Designing a minibinder against a DUF2017 domain-containing protein

The binder covers a mostly helical surface of this DUF2017 domain-containing protein: a loop bearing a tyrosine, a helical stretch with an exposed phenylalanine, a cluster of arginines, and a patch of leucines and valine. All structures and binding verdicts here come from computation, and none from experiment.

Target sequence: MTGLVLMTITRIEAAHLADLVSQFATVLSEPDQDPAIERLSPSVYPDDAAASAEFRDLTRSALLERRRMDSAVVLAALNDAGLTTDTADVAHASALEEVVLTLSASDAESWLRTLSAIRLVLATRLGITTEDDLDSEDPRFGIYEWVGYRLDGLVNAINA

Starting binder, 64 residues: MKYEKIIKKHKKYNKKPYKKAMKEAKKIAKENGEEDKFPEIAVILMAQYVEDQIIYKLLGLKRN

This is the structural model for those sequences.
């Protein structure tokens, strides 16, 4: 167990992240309502679609539960740092203040899985399949790119 | 049983996650007194480890 993972985030970014993760956790509680959740389950037997479907059916509930637990770890980390304030309540003077989150290796893995899953769900909802799809004026593309930015920062911090 | 059929299939297609899952499932089942649930535990761990492997490969991370 080596290496605490350090993640620097502004207070306003942390508030937006907490909101996004909370929304994701809600989607995980009602997974049949969102086909993007199915994108989280890869095919494990490329030559046997029936066996792949049975594997998914047998494991789907447990995998969703792990994702719910991971998102709870992310929210707890933000809450423990005092960063789950409603975005409407973040004072303008403090919005750009940077806070350093210190994550255990286990917590960093939960963050990695959660951010990766959110990015995939956003890509599915926005129809992003290639780099050309990122040129939209839709503000939700900004959210997608921002999640990617935080994910890259986390990956770099894990590799450090 | 349905889990046992899946375990055999996983051994063929996903050998590394299979080996990890079988070892850890045996440990968990014994620690919890749930030896009768070993096949279910193993299949769930196989799924978790396949997800982890895919995510780490896509992100360029060095973990098993």
């Amino acid at each position: 167990m080596t290496g605490l993972v350090l993640m620097t985030i502004t207070r306003i970014e942390a508030a937006h992240l907490a909101d996004l993760v909370s929304q994701f956790a809600t989607v995980l509680s009602e997974p049949d309502q969102d086909p993007a959740i199915e994108r989280l389950s890869p095919s494990v037997y490329p030559d046997d679609a029936a066996a792949s479907a049975e594997f998914r059916d047998l494991t789907r509930s447990a995998l969703l539960e792990r994702r719910r637990m991971d998102s709870a770890v992310v929210l707890a980390a933000l809450n423990d740092a005092g960063l789950t304030t409603d975005t409407a309540d973040v004072a303008h003077a403090s919005a750009l203040e940077e806070v350093v989150l210190t994550l255990s290796a286990s917590d960093a893995e939960s963050w990695l899985r959660t951010l990766s899953a959110i990015r995939l769900v956003l890509a599915t909802r926005l129809g992003i399949t290639t780099e050309d799809d990122l040129d939209s004026e839709d503000p939700r593309f900004g959210i997608y790119e921002w999640v990617g930015y935080r994910l890259d920062g986390l990956v770099n911090a894990i590799n450090a | 049983m349905k889990y046992e059929k899946i375990i055999k299939k996983h051994k063929k297609y996903n050998k590394k996650p299979y080996k990890k899952a079988m070892k850890e499932a045996k440990k968990i089942a014994k620690e919890n007194g749930e030896e009768d649930k070993f096949p279910e535990i193993a299949v769930i761990l196989m799924a978790q480890y396949v997800e982890d492997q895919i995510i780490y490969k896509l992100l360029g991370l060095k973990r098993n």

The binder's first and third helices face the target. Each variant makes one or two swaps in the incumbent, the best design so far, and is compared with it.

How does Y13N/K30E alter the way the binder recognises the target?

Result: Predicted recognition worsens. Tyr13, in the binder's first helix, lies against the target's Tyr45 and Pro46, while the smaller Asn reaches only Tyr45. Binder position 30, in the second helix, makes no lasting contact either way. Losing the ring is the likelier cause, though the swaps are not tested apart.

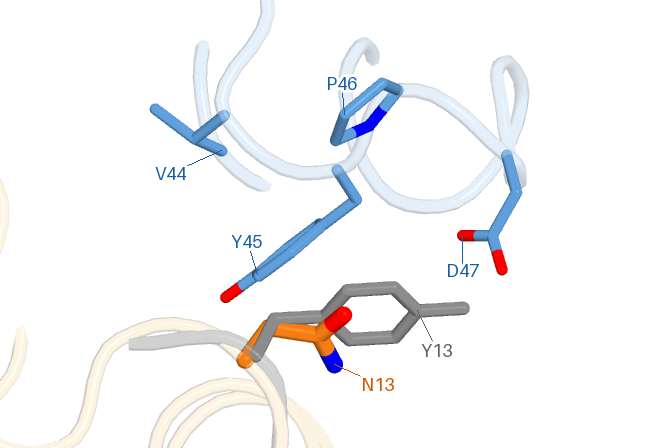
Y13N beside the target's Tyr45 and Pro46, with the old side chain gray, the new one orange and target residues blue. The close-ups each come from a single predicted structure, whose polar contacts are dashed; the text follows the consensus of the predictions, so the two can differ.

Would dropping K9Q/I55F from the panel mean missing a better binder?

Result: No, predicted binding declines sharply. In the binder's first helix, Gln9 trades the salt bridge from Lys9 to the target's Asp48 for a hydrogen bond and leaves target Ala51. In the third helix, Ile55 only grazes target Arg113 and Ser116, whereas its Phe replacement meets target Arg67, Ser116 and Ala117. Neither this nor a new salt bridge from binder Lys5 to target Glu54 rescues the variant. The lost charge or the added bulk could be responsible.

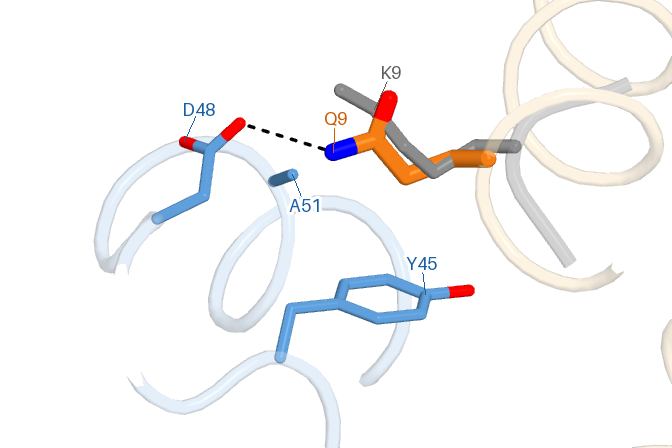
K9Q near the target's Tyr45, Asp48 and Ala51.

True or false: D52Y would cost the binder some of its binding.

Result: True, binding is predicted to fall. Asp52, in the binder's third helix, forms salt bridges with the target's Arg66 and Arg113. Tyr hydrogen-bonds to target Arg67 and rests against it and Arg113, but a neutral ring is apparently a poor substitute for a negative charge among arginines.

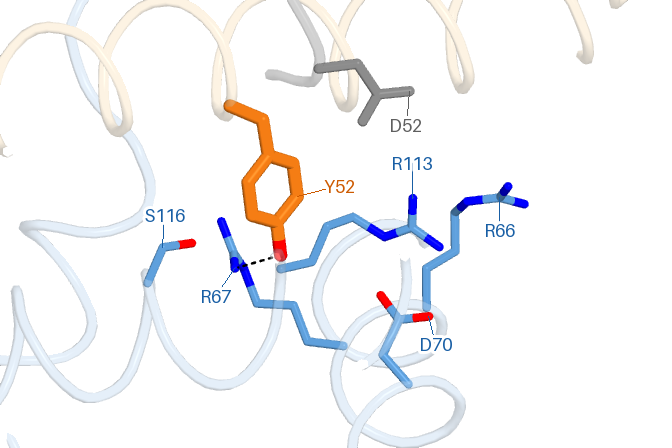
D52Y among the target's Arg66, Arg67 and Arg113.

Should A47V be considered a downgrade from the incumbent?

Result: Yes, a large predicted downgrade. Ala47, in the binder's third helix, nestles among the target's Phe55, Thr59 and Leu63. With Val, the model cannot place the binder reliably, so the new contacts are unknown. The space may be too tight for a branched side chain.

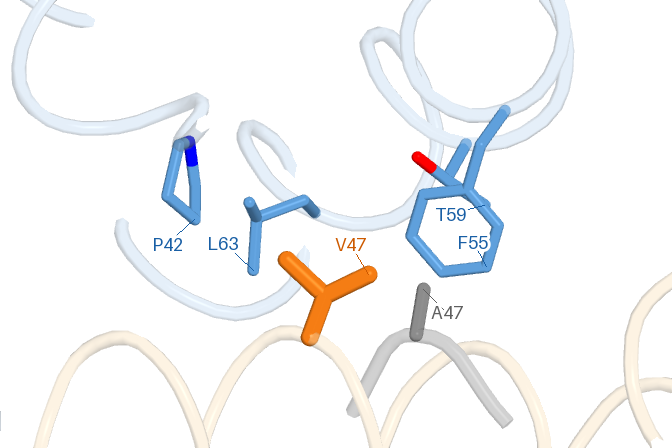
A47V with the target's Phe55, Thr59 and Leu63.

Does Q48F improve, impair or maintain binding?

Result: It is predicted to improve binding, and Q48F joins the incumbent. Gln48, in the binder's third helix, touches only the target's Arg66. Phe keeps that contact and its backbone hydrogen bond, and also covers target Ala62 and Leu63, nonpolar surface that probably suits a ring better than an amide. Elsewhere, binder Ile6 gains target Glu54, while binder Glu51 and Tyr56 lose target Leu63 and Leu112, respectively.

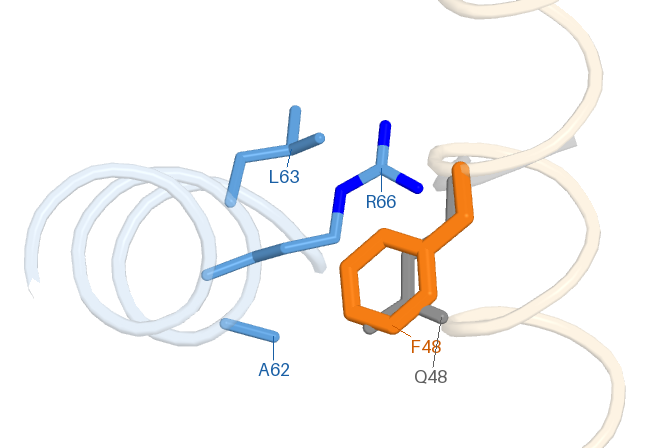
Q48F beside the target's Ala62, Leu63 and Arg66.

With Phe48 in the binder, is A47V likely to be harmful?

Result: Yes, it is predicted to harm binding. This time Val47 can be placed: it keeps alanine's contacts with the target's Phe55, Thr59 and Leu63, and both it and binder Val50 reach target Pro42. The added contacts do not explain the decline, but both attempts suggest that alanine fits this space better.

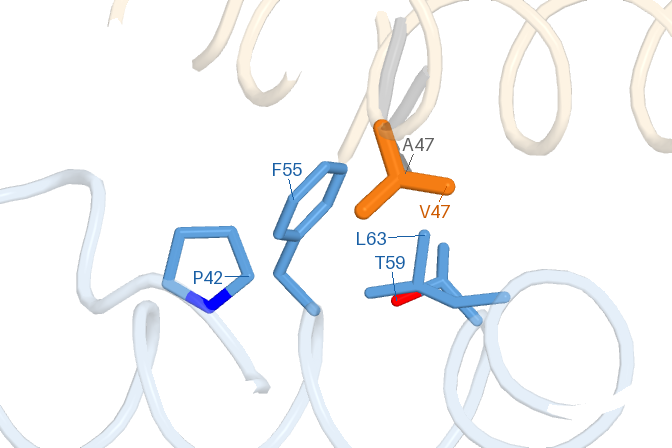
A47V among the target's Pro42, Phe55, Thr59 and Leu63.

How does V43I/D52E alter recognition of the target?

Result: Predicted recognition worsens greatly. Val43, in the binder's third helix, sits against the target's Phe55, which the larger Ile only skims. Glu52 loses the salt bridges of Asp52 and lies near the target's like-charged Glu109. Binder Val50 gains target Val44, but binder Lys2 leaves target Leu58, and the hydrogen bonds to target Arg66 and Glu109 disappear. Either swap may be to blame, yet keeping the charge at binder position 52 does not by itself keep the salt bridges.

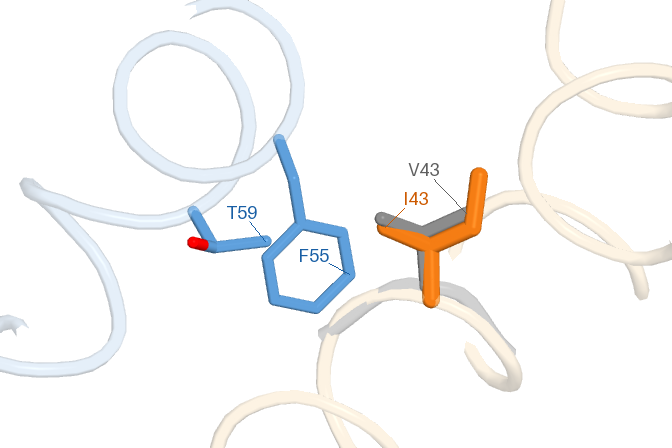
V43I near the target's Phe55 and Thr59.

Would leaving out V43A mean overlooking a better binder?

Result: No, predicted binding drops steeply. Ala43 no longer reaches the target's Phe55. Binder Met46 also loses that ring, and binder Ile6 loses target Glu54. This lone swap suggests that valine supports the surrounding packing as well as making its own contact.

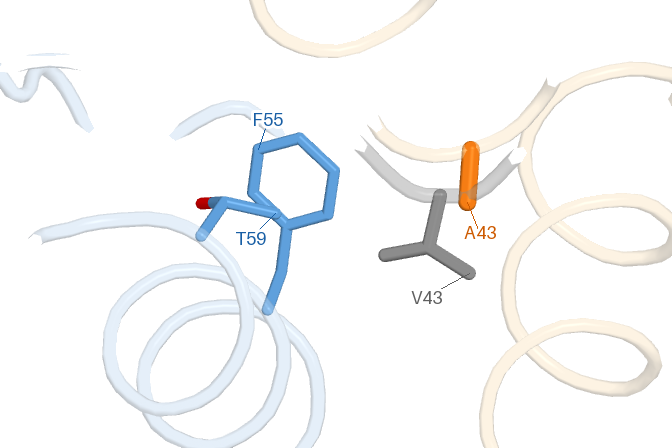
V43A with the target's Phe55 and Thr59.

True or false: H10V/A47Y would weaken binding.

Result: True, and the predicted loss is large. His10, in the binder's first helix, hydrogen-bonds to the target's Tyr45 and touches both Tyr45 and Phe55. Val cannot make that side-chain bond, and Tyr puts a large ring where even Val was unfavourable in place of Ala47. No dependable complex emerges, so neither the new contacts nor each swap's share can be read.

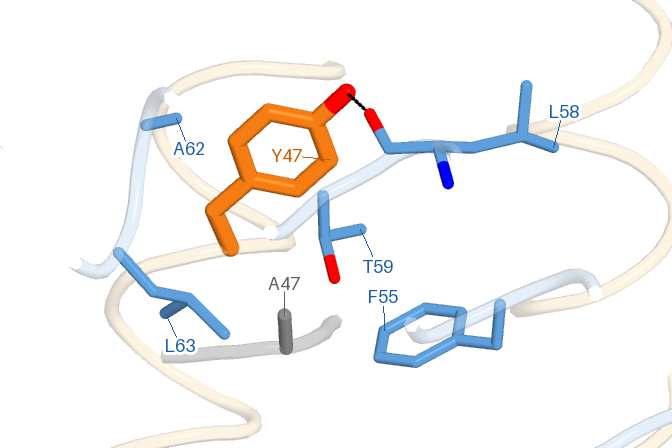
A47Y with the target's Phe55, Thr59 and Leu63.

Does V43T/I44R count as a downgrade from the incumbent?

Result: Yes, a predicted downgrade. In the binder's third helix, Thr43 still touches the target's Phe55 and Arg44 still touches target Ala62, so the contacts alone do not explain it. Both swaps put polar groups against nonpolar surface, which may be the cost.

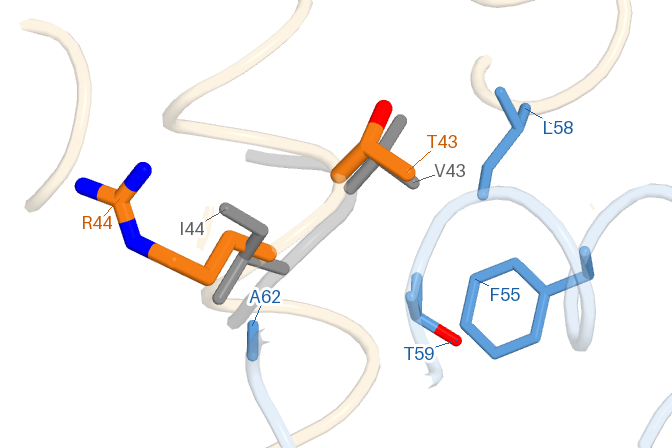
V43T and I44R near the target's Phe55 and Ala62.

Does K2M/Y13I improve, impair or maintain binding?

Result: It is predicted to impair binding. Lys2, early in the binder's first helix, rests on the target's Leu58, whereas Met merely brushes target Glu54. In this incumbent, binder Tyr13 covers target Tyr45, Pro46 and Asp47 and hydrogen-bonds to Asp47. Ile keeps only Tyr45. As with Asn, less of the loop is covered, although the companion swap again clouds the cause.

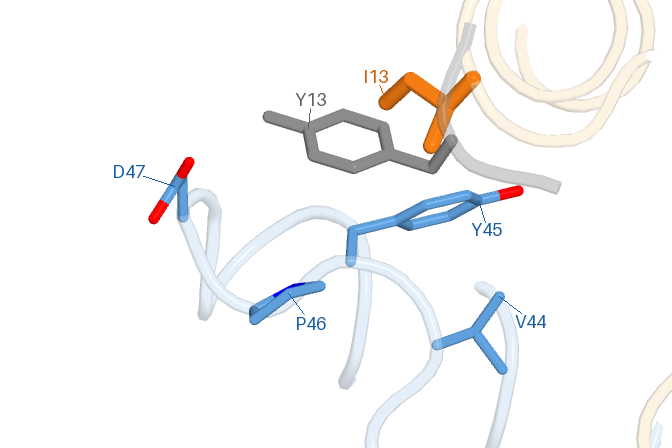
Y13I beside the target's Tyr45, Pro46 and Asp47.

Is L59Y/R63P likely to be harmful to binding?

Result: No, it is predicted to help, and both swaps enter the incumbent. Leu59, late in the binder's third helix, touches the target's Leu151 and Val155. Tyr keeps both and adds target Leu112, which binder Ile55 and Tyr56 now also meet. Position 63, in the binder's tail, holds no stable contact as Arg in the incumbent or as Pro. Fuller coverage of the nonpolar patch is a plausible reason, but Tyr cannot be credited alone.

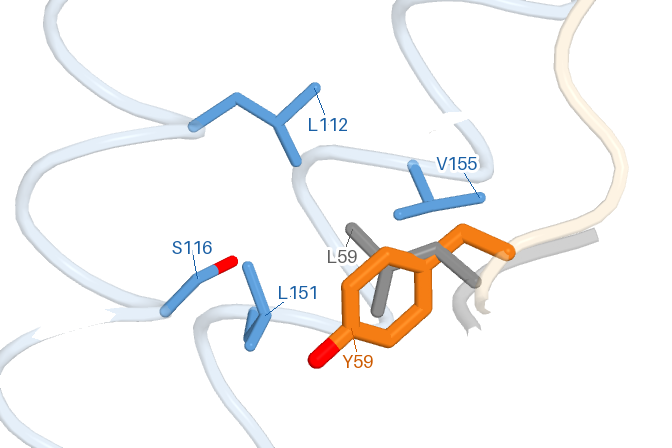
L59Y with the target's Leu112, Leu151 and Val155.

How does P17I/L58S change the binder's recognition of the target?

Result: Predicted recognition improves, and both swaps are carried forward. Neither binder position, 17 in the second helix or 58 in the third, has a lasting target contact before or after. Binder Tyr13 gains target Val44, while binder Asn14 loses its hydrogen bond to that residue's backbone, and binder Tyr59 and Leu61 lose target Leu112 and Ile158, respectively. These shifts do not explain the gain. Removing a helical proline or an unengaged leucine might act through the binder's own fold.

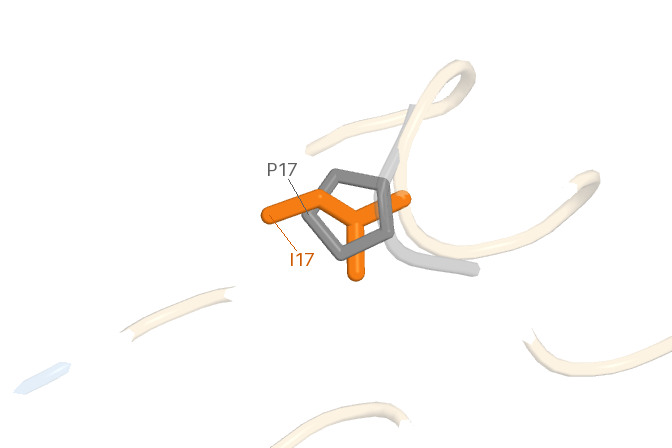
P17I, with no target residue near enough to be drawn.

Would setting Y56F aside mean missing a better binder?

Result: No, predicted binding is about the same, and the incumbent stays. Removing the hydroxyl of Tyr56, in the binder's third helix, removes its hydrogen bond to the target's Glu109. The ring still lies against target Glu109 and Leu112 and adds target Met1. Binder Glu51, Tyr59 and Leu61 also regain target Leu63, Leu112 and Ile158, respectively. The hydrogen bond seems dispensable, or is offset by this packing.

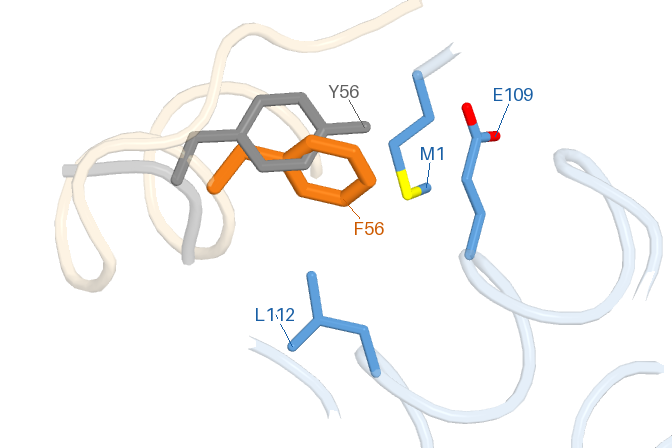
Y56F among the target's Met1, Glu109 and Leu112.

True or false: M1S/K15E would cost the binder some binding.

Result: False; binding is predicted to hold, and the incumbent is kept. Neither the binder's first residue nor position 15 in its second helix engages the target before or after, which probably explains why even a charge reversal is tolerated.

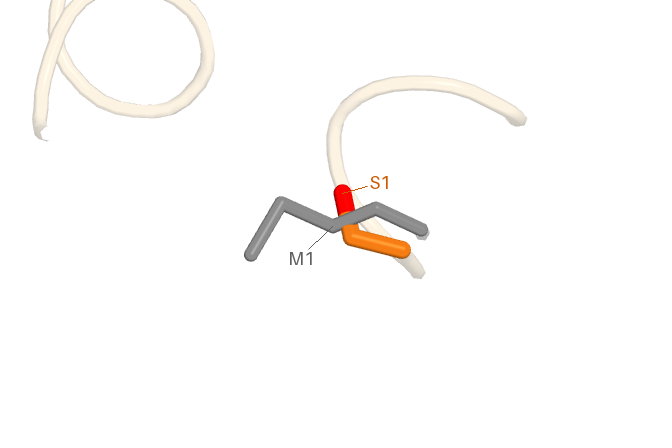
M1S, with no target residue within drawing range.

Should N14D be considered a downgrade from the incumbent?

Result: No, it is predicted to be a lateral move and is not adopted. Asn14, in the loop after the binder's first helix, has already lost its bond to the target's Val44, and Asp forms no lasting contact either.

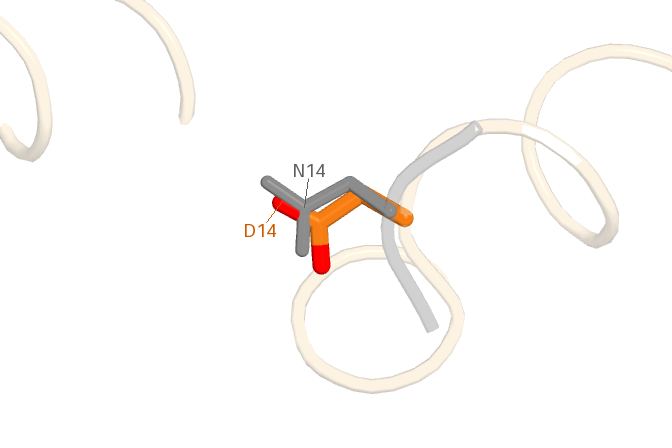
N14D, with no target residue close enough to show.

The best design overall carries P17I/Q48F/L58S/L59Y/R63P. It is predicted to bind far better than the start, with a confidently modelled interface.

Final binder: MKYEKIIKKHKKYNKKIYKKAMKEAKKIAKENGEEDKFPEIAVILMAFYVEDQIIYKSYGLKPN

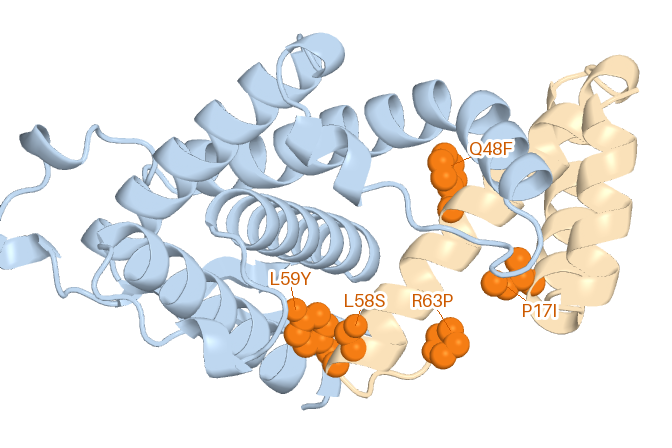
The final complex, with the target pale blue, the binder pale orange and the side chains that differ from the start as orange spheres.

What does this target want from a binder? The predictions favor a close nonpolar fit around the target's Phe55, with Val at binder position 43 and Ala at 47. Beside them, they favor Phe at 48 over the target's Ala62 and Leu63, and Asp at 52 between the target's Arg66 and Arg113. These preferences have the clearest support, since each position is tested by a single swap. At binder position 56, Tyr and Phe serve about equally.

On the weaker evidence of paired swaps, the predictions favor binder Lys9, His10 and Tyr13 along the target's Tyr45 loop, Ile44 against target Ala62, and Tyr59 on target Leu151 and Val155. They also favor the P17I/L58S pair, away from the interface. They weigh against enlarging binder Ala47, changing the size or polarity of Val43, replacing Asp52 with a ring or a longer acid, and shrinking Tyr13. Extra contacts alone do not ensure better predicted binding.